The target is a plasmid stabilization protein from Bacteroidota.

Target sequence: MAQNTIIWTQTASKQLREVLSFWNKRTHSNRFSNKLLDKIDQRLTLVASFPLEHPQTSLPEVRVAAMNHYSLFYKVKEGRIIIIAFWDNRQDPKKLLDILK

Starting nanobody binder, numbered sequentially along the chain: QVQLQESGGGLVEAGGSLRLSCLGSGLVSLVKLYGWFRQAPGKEREFVASIFTSNDNTNYADSVKGRFTISRDNAKNTVYLQMSSLKPEDTAVYYCAGALYSGGQVWGQGTQVTVSS

Every structure and binding outcome here comes from computation rather than experiment.

## Variant 1: CDR2 and CDR3

Would you expect F52W, A97Y, G98D and A99L to destabilise the starting complex? Yes, it is predicted to be much less stable. In the starting design, our first baseline, binder F52 rests against Q42 and T45 on a target helix, while binder A97 and A99 meet F50 on a target loop. Larger side chains may crowd both patches, but the variant has no reliable pose to confirm this.

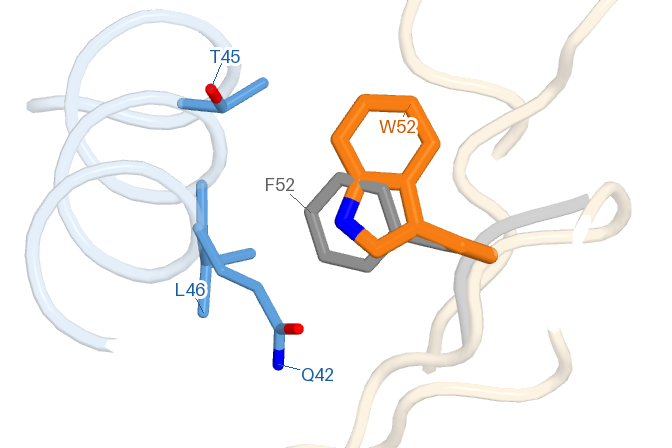
F52W overlaid on the baseline pose near target Q42, T45 and L46, with the old side chain gray, the new one orange and target residues blue. These views use one predicted model apiece and draw its polar contacts as dashes; the description keeps to bonds found in a majority of the models.

## Variant 2: CDR2 and CDR3

Do S50G, F52Y, A97E and G98P make the binder bind better? No, predicted binding is far worse. Glycine removes the side chain that meets target L46, and glutamate brings a charge beside the nonpolar target F50. Either could be costly, though the new contacts are uncertain.

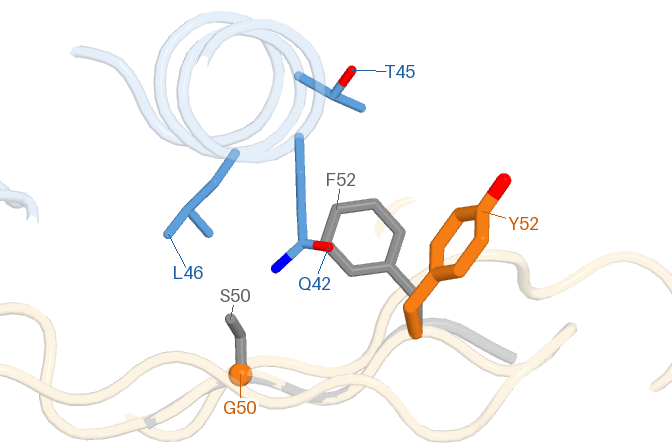
F52Y and S50G overlaid on the baseline pose near target Q42, T45 and L46.

## Variant 3: all three CDRs

Are L33E, T58A, N59R and A99R positive, negative or null for affinity? Strongly negative, the prediction says. Binder L33 lies against target L46 and F50, and binder N59 hydrogen bonds to target R43. No dependable pose emerges, but charges on that greasy patch and an arginine facing another arginine are plausible liabilities.

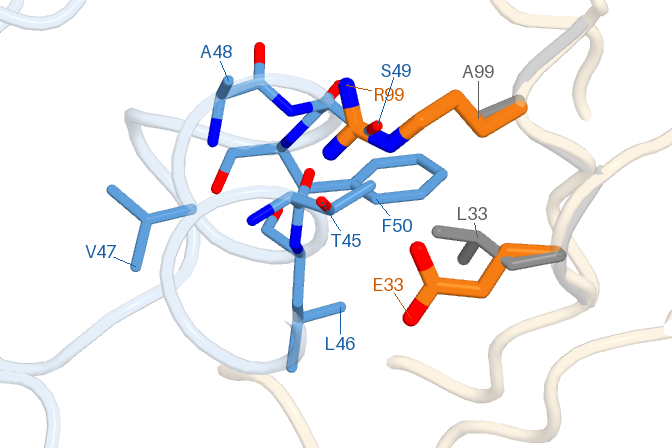
L33E and A99R overlaid on the baseline pose near target L46, S49 and F50.

## Variant 4: CDR2 and CDR3

Are F52S, T58V, N59Y and G98A likely to harm binding? Yes, they are predicted to be harmful. Serine gives up the ring that covers target Q42 and T45, while tyrosine replaces the hydrogen-bonding partner of target R43. The variant cannot be placed reliably, so the cause stays open.

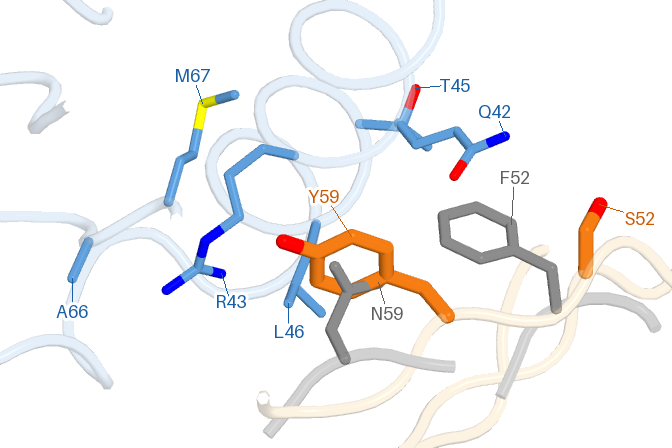
N59Y and F52S with target Q42, R43, T45 and L46.

## Variant 5: all three CDRs

Do K32R, F52L, N59T and A99V improve binding? No, they bring a large predicted regression. Leucine lacks the flat face that binder F52 offers the target helix, and threonine may be too short to reach target R43. Both are guesses, since the bound geometry is unresolved.

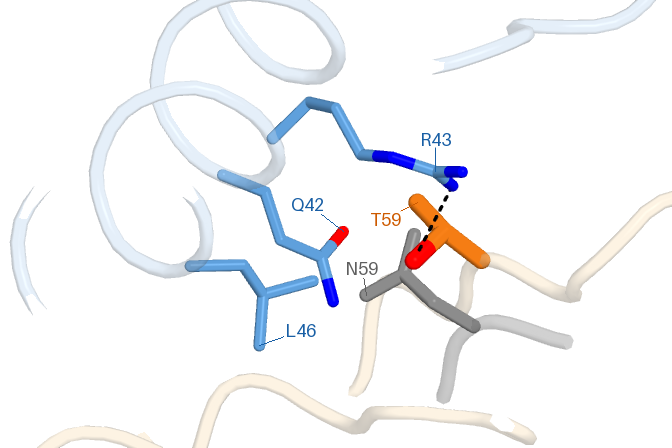
N59T with target Q42, R43 and L46.

## Variant 6: CDR2

Would you expect N57S and N59F to destabilise the complex? No, it is predicted to be much more stable, and this variant becomes the baseline. Binder S57 keeps a hydrogen bond to target Q42 with a smaller side chain. Binder F59 trades the hydrogen bond to target R43 for packing across target K39, Q42, R43 and L46.

Long polar side chains have hydrocarbon stems that can cradle a ring, which may explain the gain, although neither change is tested alone. Elsewhere, binder W107 loses its contact with target E53.

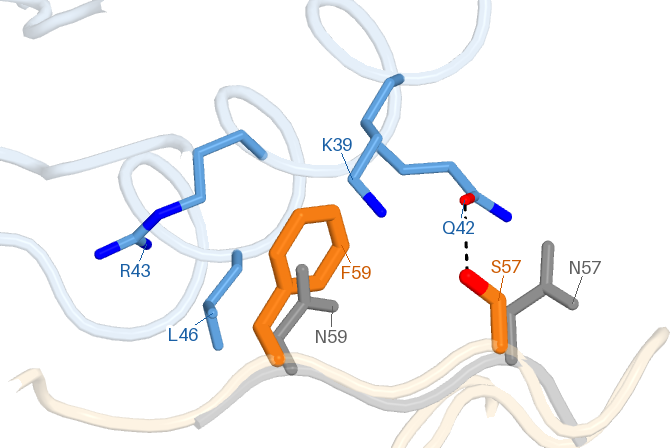
N59F and N57S with target K39, Q42, R43 and L46.

## Variant 7: CDR2 and CDR3

Do F52Y, N55D, F59N and G104R strengthen binding? No, modelled binding falls sharply. Returning to asparagine at binder position 59 removes the ring that spans four target helix residues. That probably contributes, but three other changes and an uncertain pose prevent a firm conclusion.

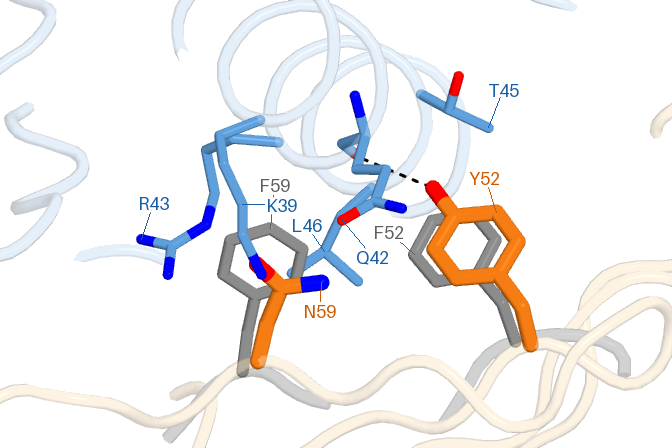
F59N and F52Y with target K39, Q42, R43, T45 and L46.

## Variant 8: CDR3

How would you rate A99L with S102G for affinity: positive, negative or null? The computed effect is strongly negative. Binder L99 meets target S49, whereas alanine meets target F50. Binder L33 also loses target F50, although binder F52 gains target L46. Binder position 102 has no lasting contact before or after, but glycine there may loosen the loop.

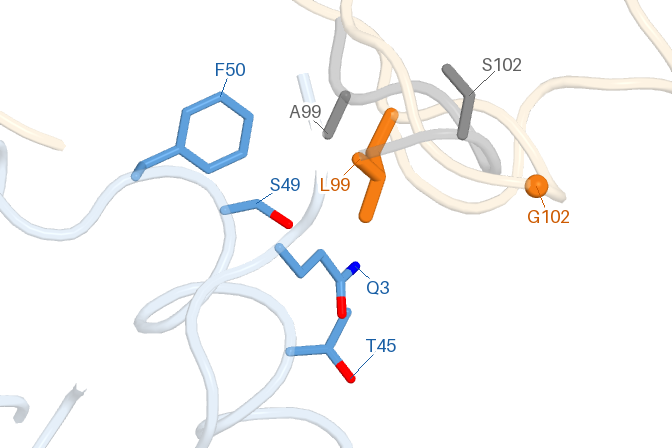
A99L and S102G with target Q3, T45, S49 and F50.

## Variant 9: CDR1 and CDR3

Are L30G, V31I, G98A and A99L likely to harm binding? No, they are predicted to help, and all four enter the baseline. Binder G30, I31 and A98 make no steady target contact, while L99 again meets target S49. Binder F52 gains target L46, binder N55 hydrogen bonds to target Q42, and the backbone of binder T58 bonds to target K39. Binder L33 and A97 both lose target F50.

Variant 8 shares A99L and the reduced packing on target F50, so these alone cannot explain either result. The accompanying changes may act indirectly, by reshaping the loops.

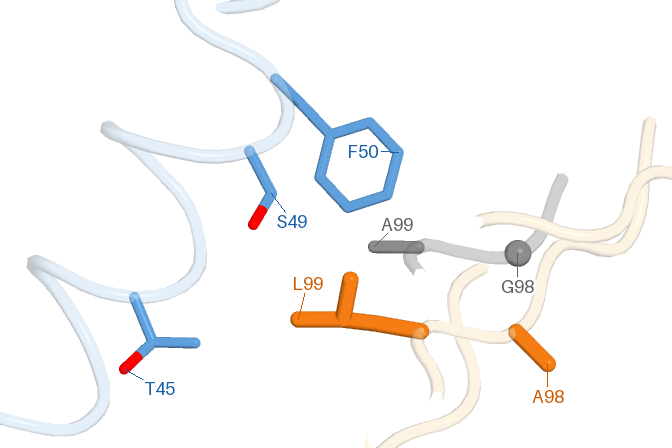
A99L and G98A with target T45, S49 and F50.

## Variant 10: CDR1 and CDR2

Is the L33V, S50N, N55D and F59R variant an improvement? No, predicted binding drops steeply. Binder L33, S50 and F59 all touch target L46, so much of its cover changes at once. Arginine may also be repelled by target K39 and R43, though no trustworthy pose shows this.

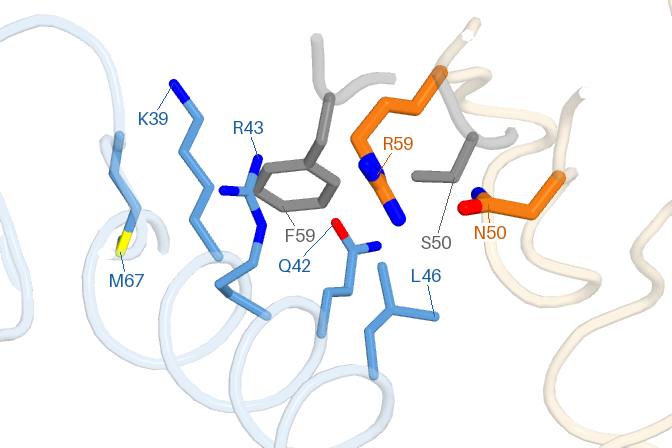
F59R and S50N with target K39, Q42, R43 and L46.

## Variant 11: CDR2

Would you expect F52T, N55S, T58W and F59Y to destabilise the complex? Yes, severely, according to the prediction. The smaller binder T52 and S55 only graze target Q42, and binder positions 57 and 58 lose their hydrogen bonds to target K39. Binder Y59 bonds to the backbone of target K39 and lies against target K39, R43 and M67. Neither binder position 52 nor 59 now covers target L46, a likely cost.

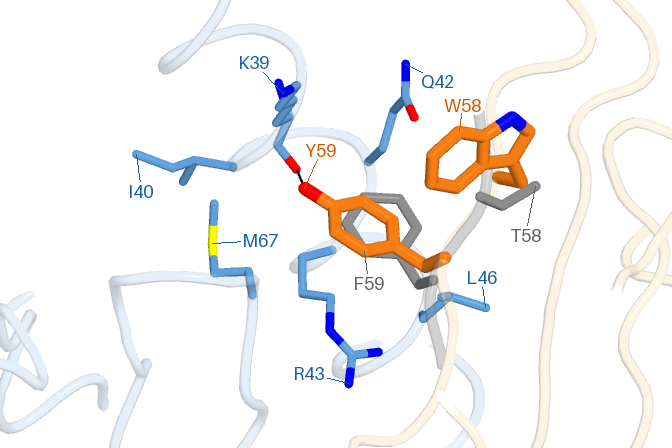
F59Y and T58W with target K39, R43, L46 and M67.

## Variant 12: CDR2

Do F52Y and S57F make binding tighter? No, it is predicted to be much weaker. Binder Y52 hydrogen bonds to the backbone of target Q42 but gives up packing against target T45 and L46. Binder F57 leans on target K39, yet its ring cannot make serine's hydrogen bonds to target K39 and Q42. The backbone bond from binder T58 to target K39 also disappears, and the new contacts apparently fail to compensate.

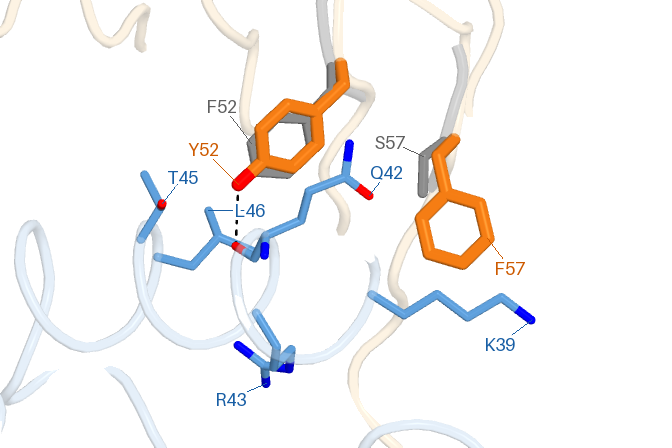
F52Y and S57F with target K39, Q42, T45 and L46.

## Variant 13: CDR2 and CDR3

Are S50L, F52Q, S54H and Q105T positive, negative or null for affinity? The modelled effect is heavily negative. Glutamine at binder position 52 replaces a rigid ring with a flexible polar chain. Binder Q105 touches target F50 and bonds to the backbone of target S49, which threonine may not reach. The variant's own contacts are undetermined.

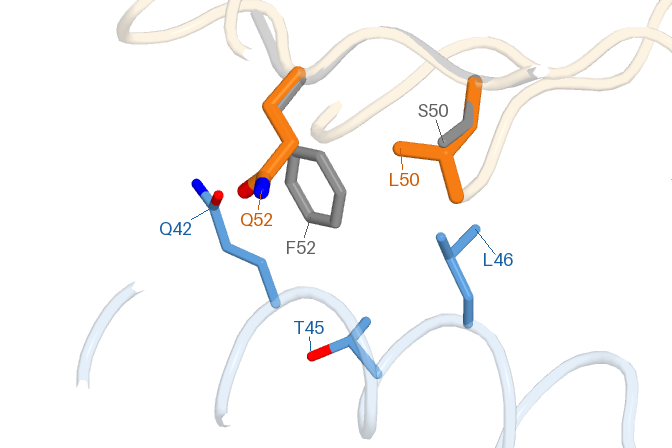
F52Q and S50L overlaid on the baseline pose near target Q42, T45 and L46.

## Variant 14: CDR1 and CDR2

Are L33F and F59Y likely to hurt binding? Yes, predicted binding is worse. Binder F33 adds target T45 and F50 to leucine's contact with L46, and binder K32 settles against target T45. Binder Y59 hydrogen bonds to target Q42 but leaves target K39, which also loses its bonds to binder S57 and T58. Releasing that lysine may outweigh the extra packing.

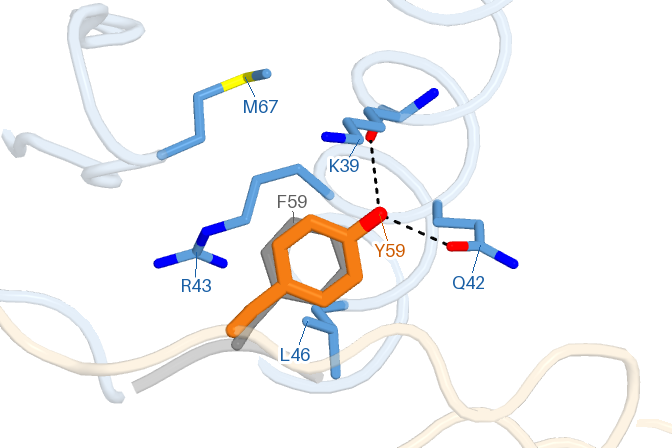
F59Y with target K39, Q42, R43 and L46.

## Variant 15: CDR1 and CDR2

Do L33Y, S50V, S57N and F59L improve on the baseline? No, they give a large computed setback. The changes replace both residues introduced in variant 6 and add bulk beside target L46. Leucine may cover the helix less fully than phenylalanine, but the pose is too uncertain to tell.

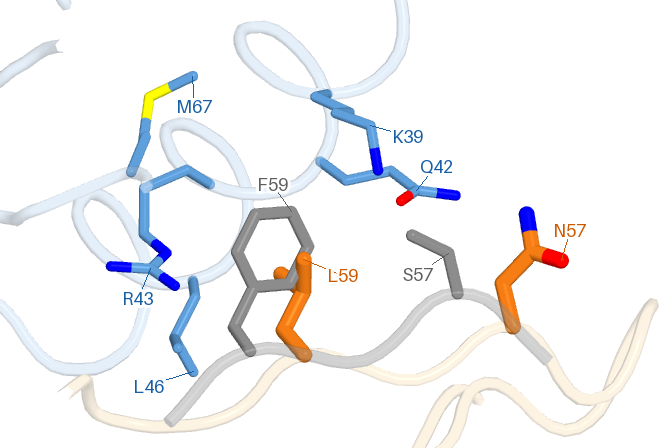
F59L and S57N with target K39, Q42, R43 and L46.

## Variant 16: CDR1 and CDR2

Would you expect K32R and F52Y to destabilise the complex? Yes, predicted stability falls greatly, and no convincing pose remains. Binder K32 only brushes target T45, and arginine keeps its charge. Suspicion therefore leans toward the hydroxyl added to the closely packed binder F52, though its effect is not isolated.

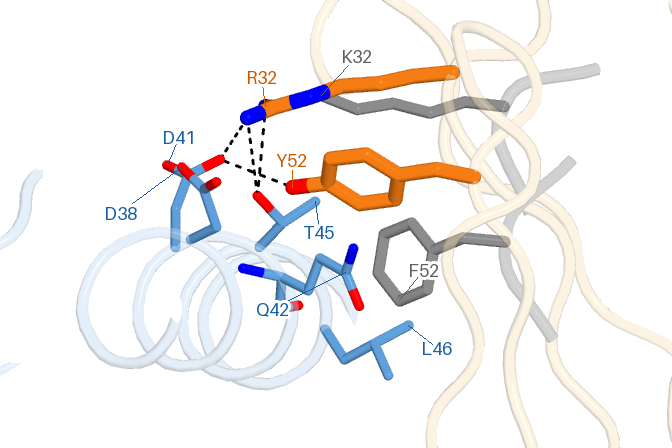
F52Y and K32R with target D38, D41, Q42, T45 and L46.

## Variant 17: CDR2

Do F52Y and S54I make the binder bind better? No, modelled binding is far poorer. As in variant 12, binder Y52 bonds to the backbone of target Q42 and loses target T45 and L46. Binder I54 finds no lasting contact, and binder N55 loses its bond to target Q42. The repeat suggests that tyrosine's hydrogen bond is a poor trade for phenylalanine's packing.

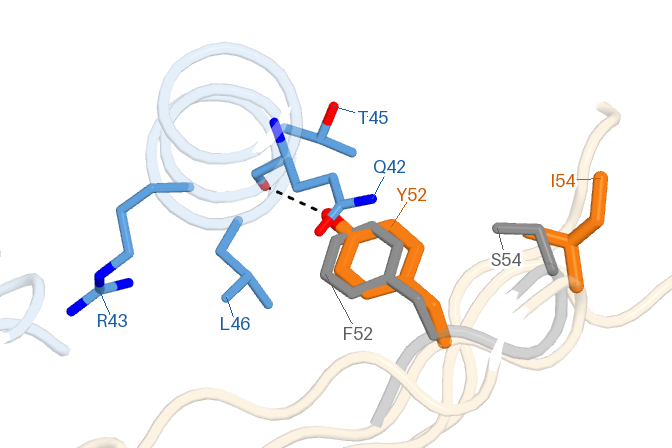
F52Y and S54I with target Q42, R43, T45 and L46.

## Variant 18: CDR1 and CDR2

How would you rate K32Y, F52S, S54K and N55V for affinity: positive, negative or null? The prediction is strongly negative. Serine removes the ring over target Q42, T45 and L46, and valine's side chain cannot hydrogen bond to target Q42. Both plausibly loosen the hold on the helix, although the new arrangement is unclear.

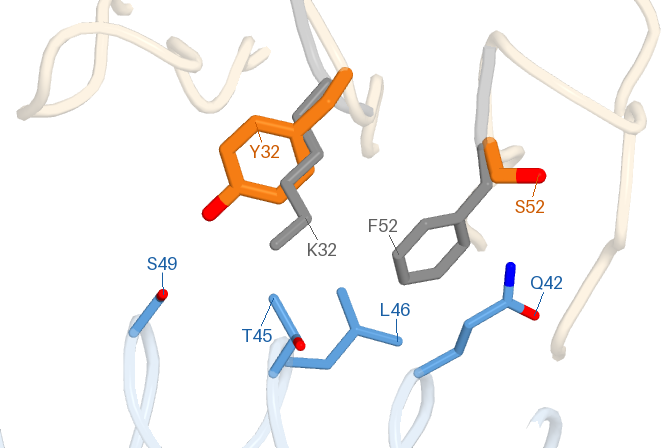
F52S and K32Y overlaid on the baseline pose near target Q42, T45, L46 and S49.

## Variant 19: all three CDRs

Are K32R, S50G, F52W and Q105F likely to harm binding? Yes, the predicted harm is large. Tryptophan may be too bulky against the helix, glycine removes a side chain beside target L46, and phenylalanine cannot copy glutamine's bond to the backbone of target S49. Without a reliable pose, these remain possibilities.

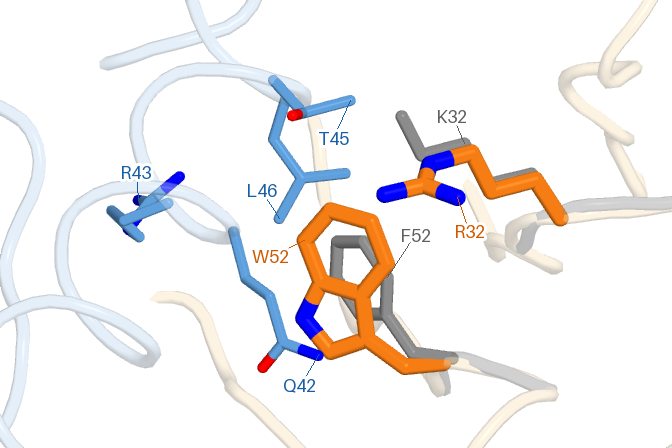
F52W and K32R overlaid on the baseline pose near target Q42, R43, T45 and L46.

## What this target wants

The best design is variant 9, predicted to bind far better than the start. It carries L30G, V31I, N57S, N59F, G98A and A99L.

Final sequence: QVQLQESGGGLVEAGGSLRLSCLGSGLVSGIKLYGWFRQAPGKEREFVASIFTSNDSTFYADSVKGRFTISRDNAKNTVYLQMSSLKPEDTAVYYCAALLYSGGQVWGQGTQVTVSS

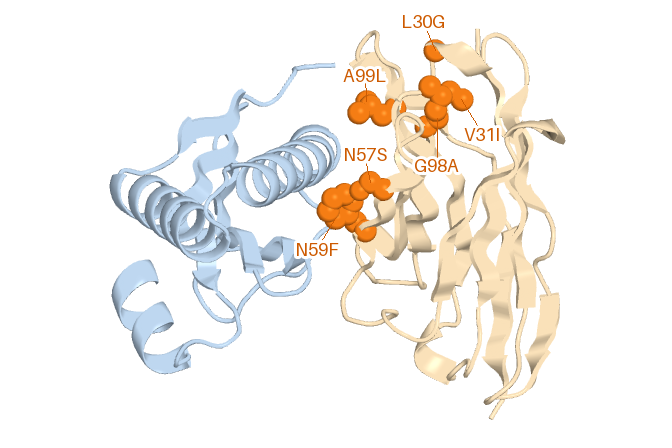
The whole final complex, with the target pale blue, the binder pale orange and side chains that differ from the start as orange spheres.

The predictions favor phenylalanines at binder positions 52 and 59, covering the target helix from K39 to L46, with binder L33 and the small S50 also against target L46. Beside the rings they favor compact polar groups: binder N55 and S57 bond to target Q42, while S57 and the T58 backbone bond to target K39.

Further along, binder L99 meets target S49, binder Q105 bonds to its backbone, and binder F37, Q105 and W107 surround target F50. The binder framework also pairs E44 with target R63 and Q56, R45 with target E53, K65 with target N68, and F47 with target L46, E53 and H54. No variant tests these framework residues.

The predictions argue against replacing binder F52, even with tyrosine, releasing target K39, or bringing charges against target L46 and F50. Every variant combines changes, so these preferences are inferred from patterns rather than isolated effects.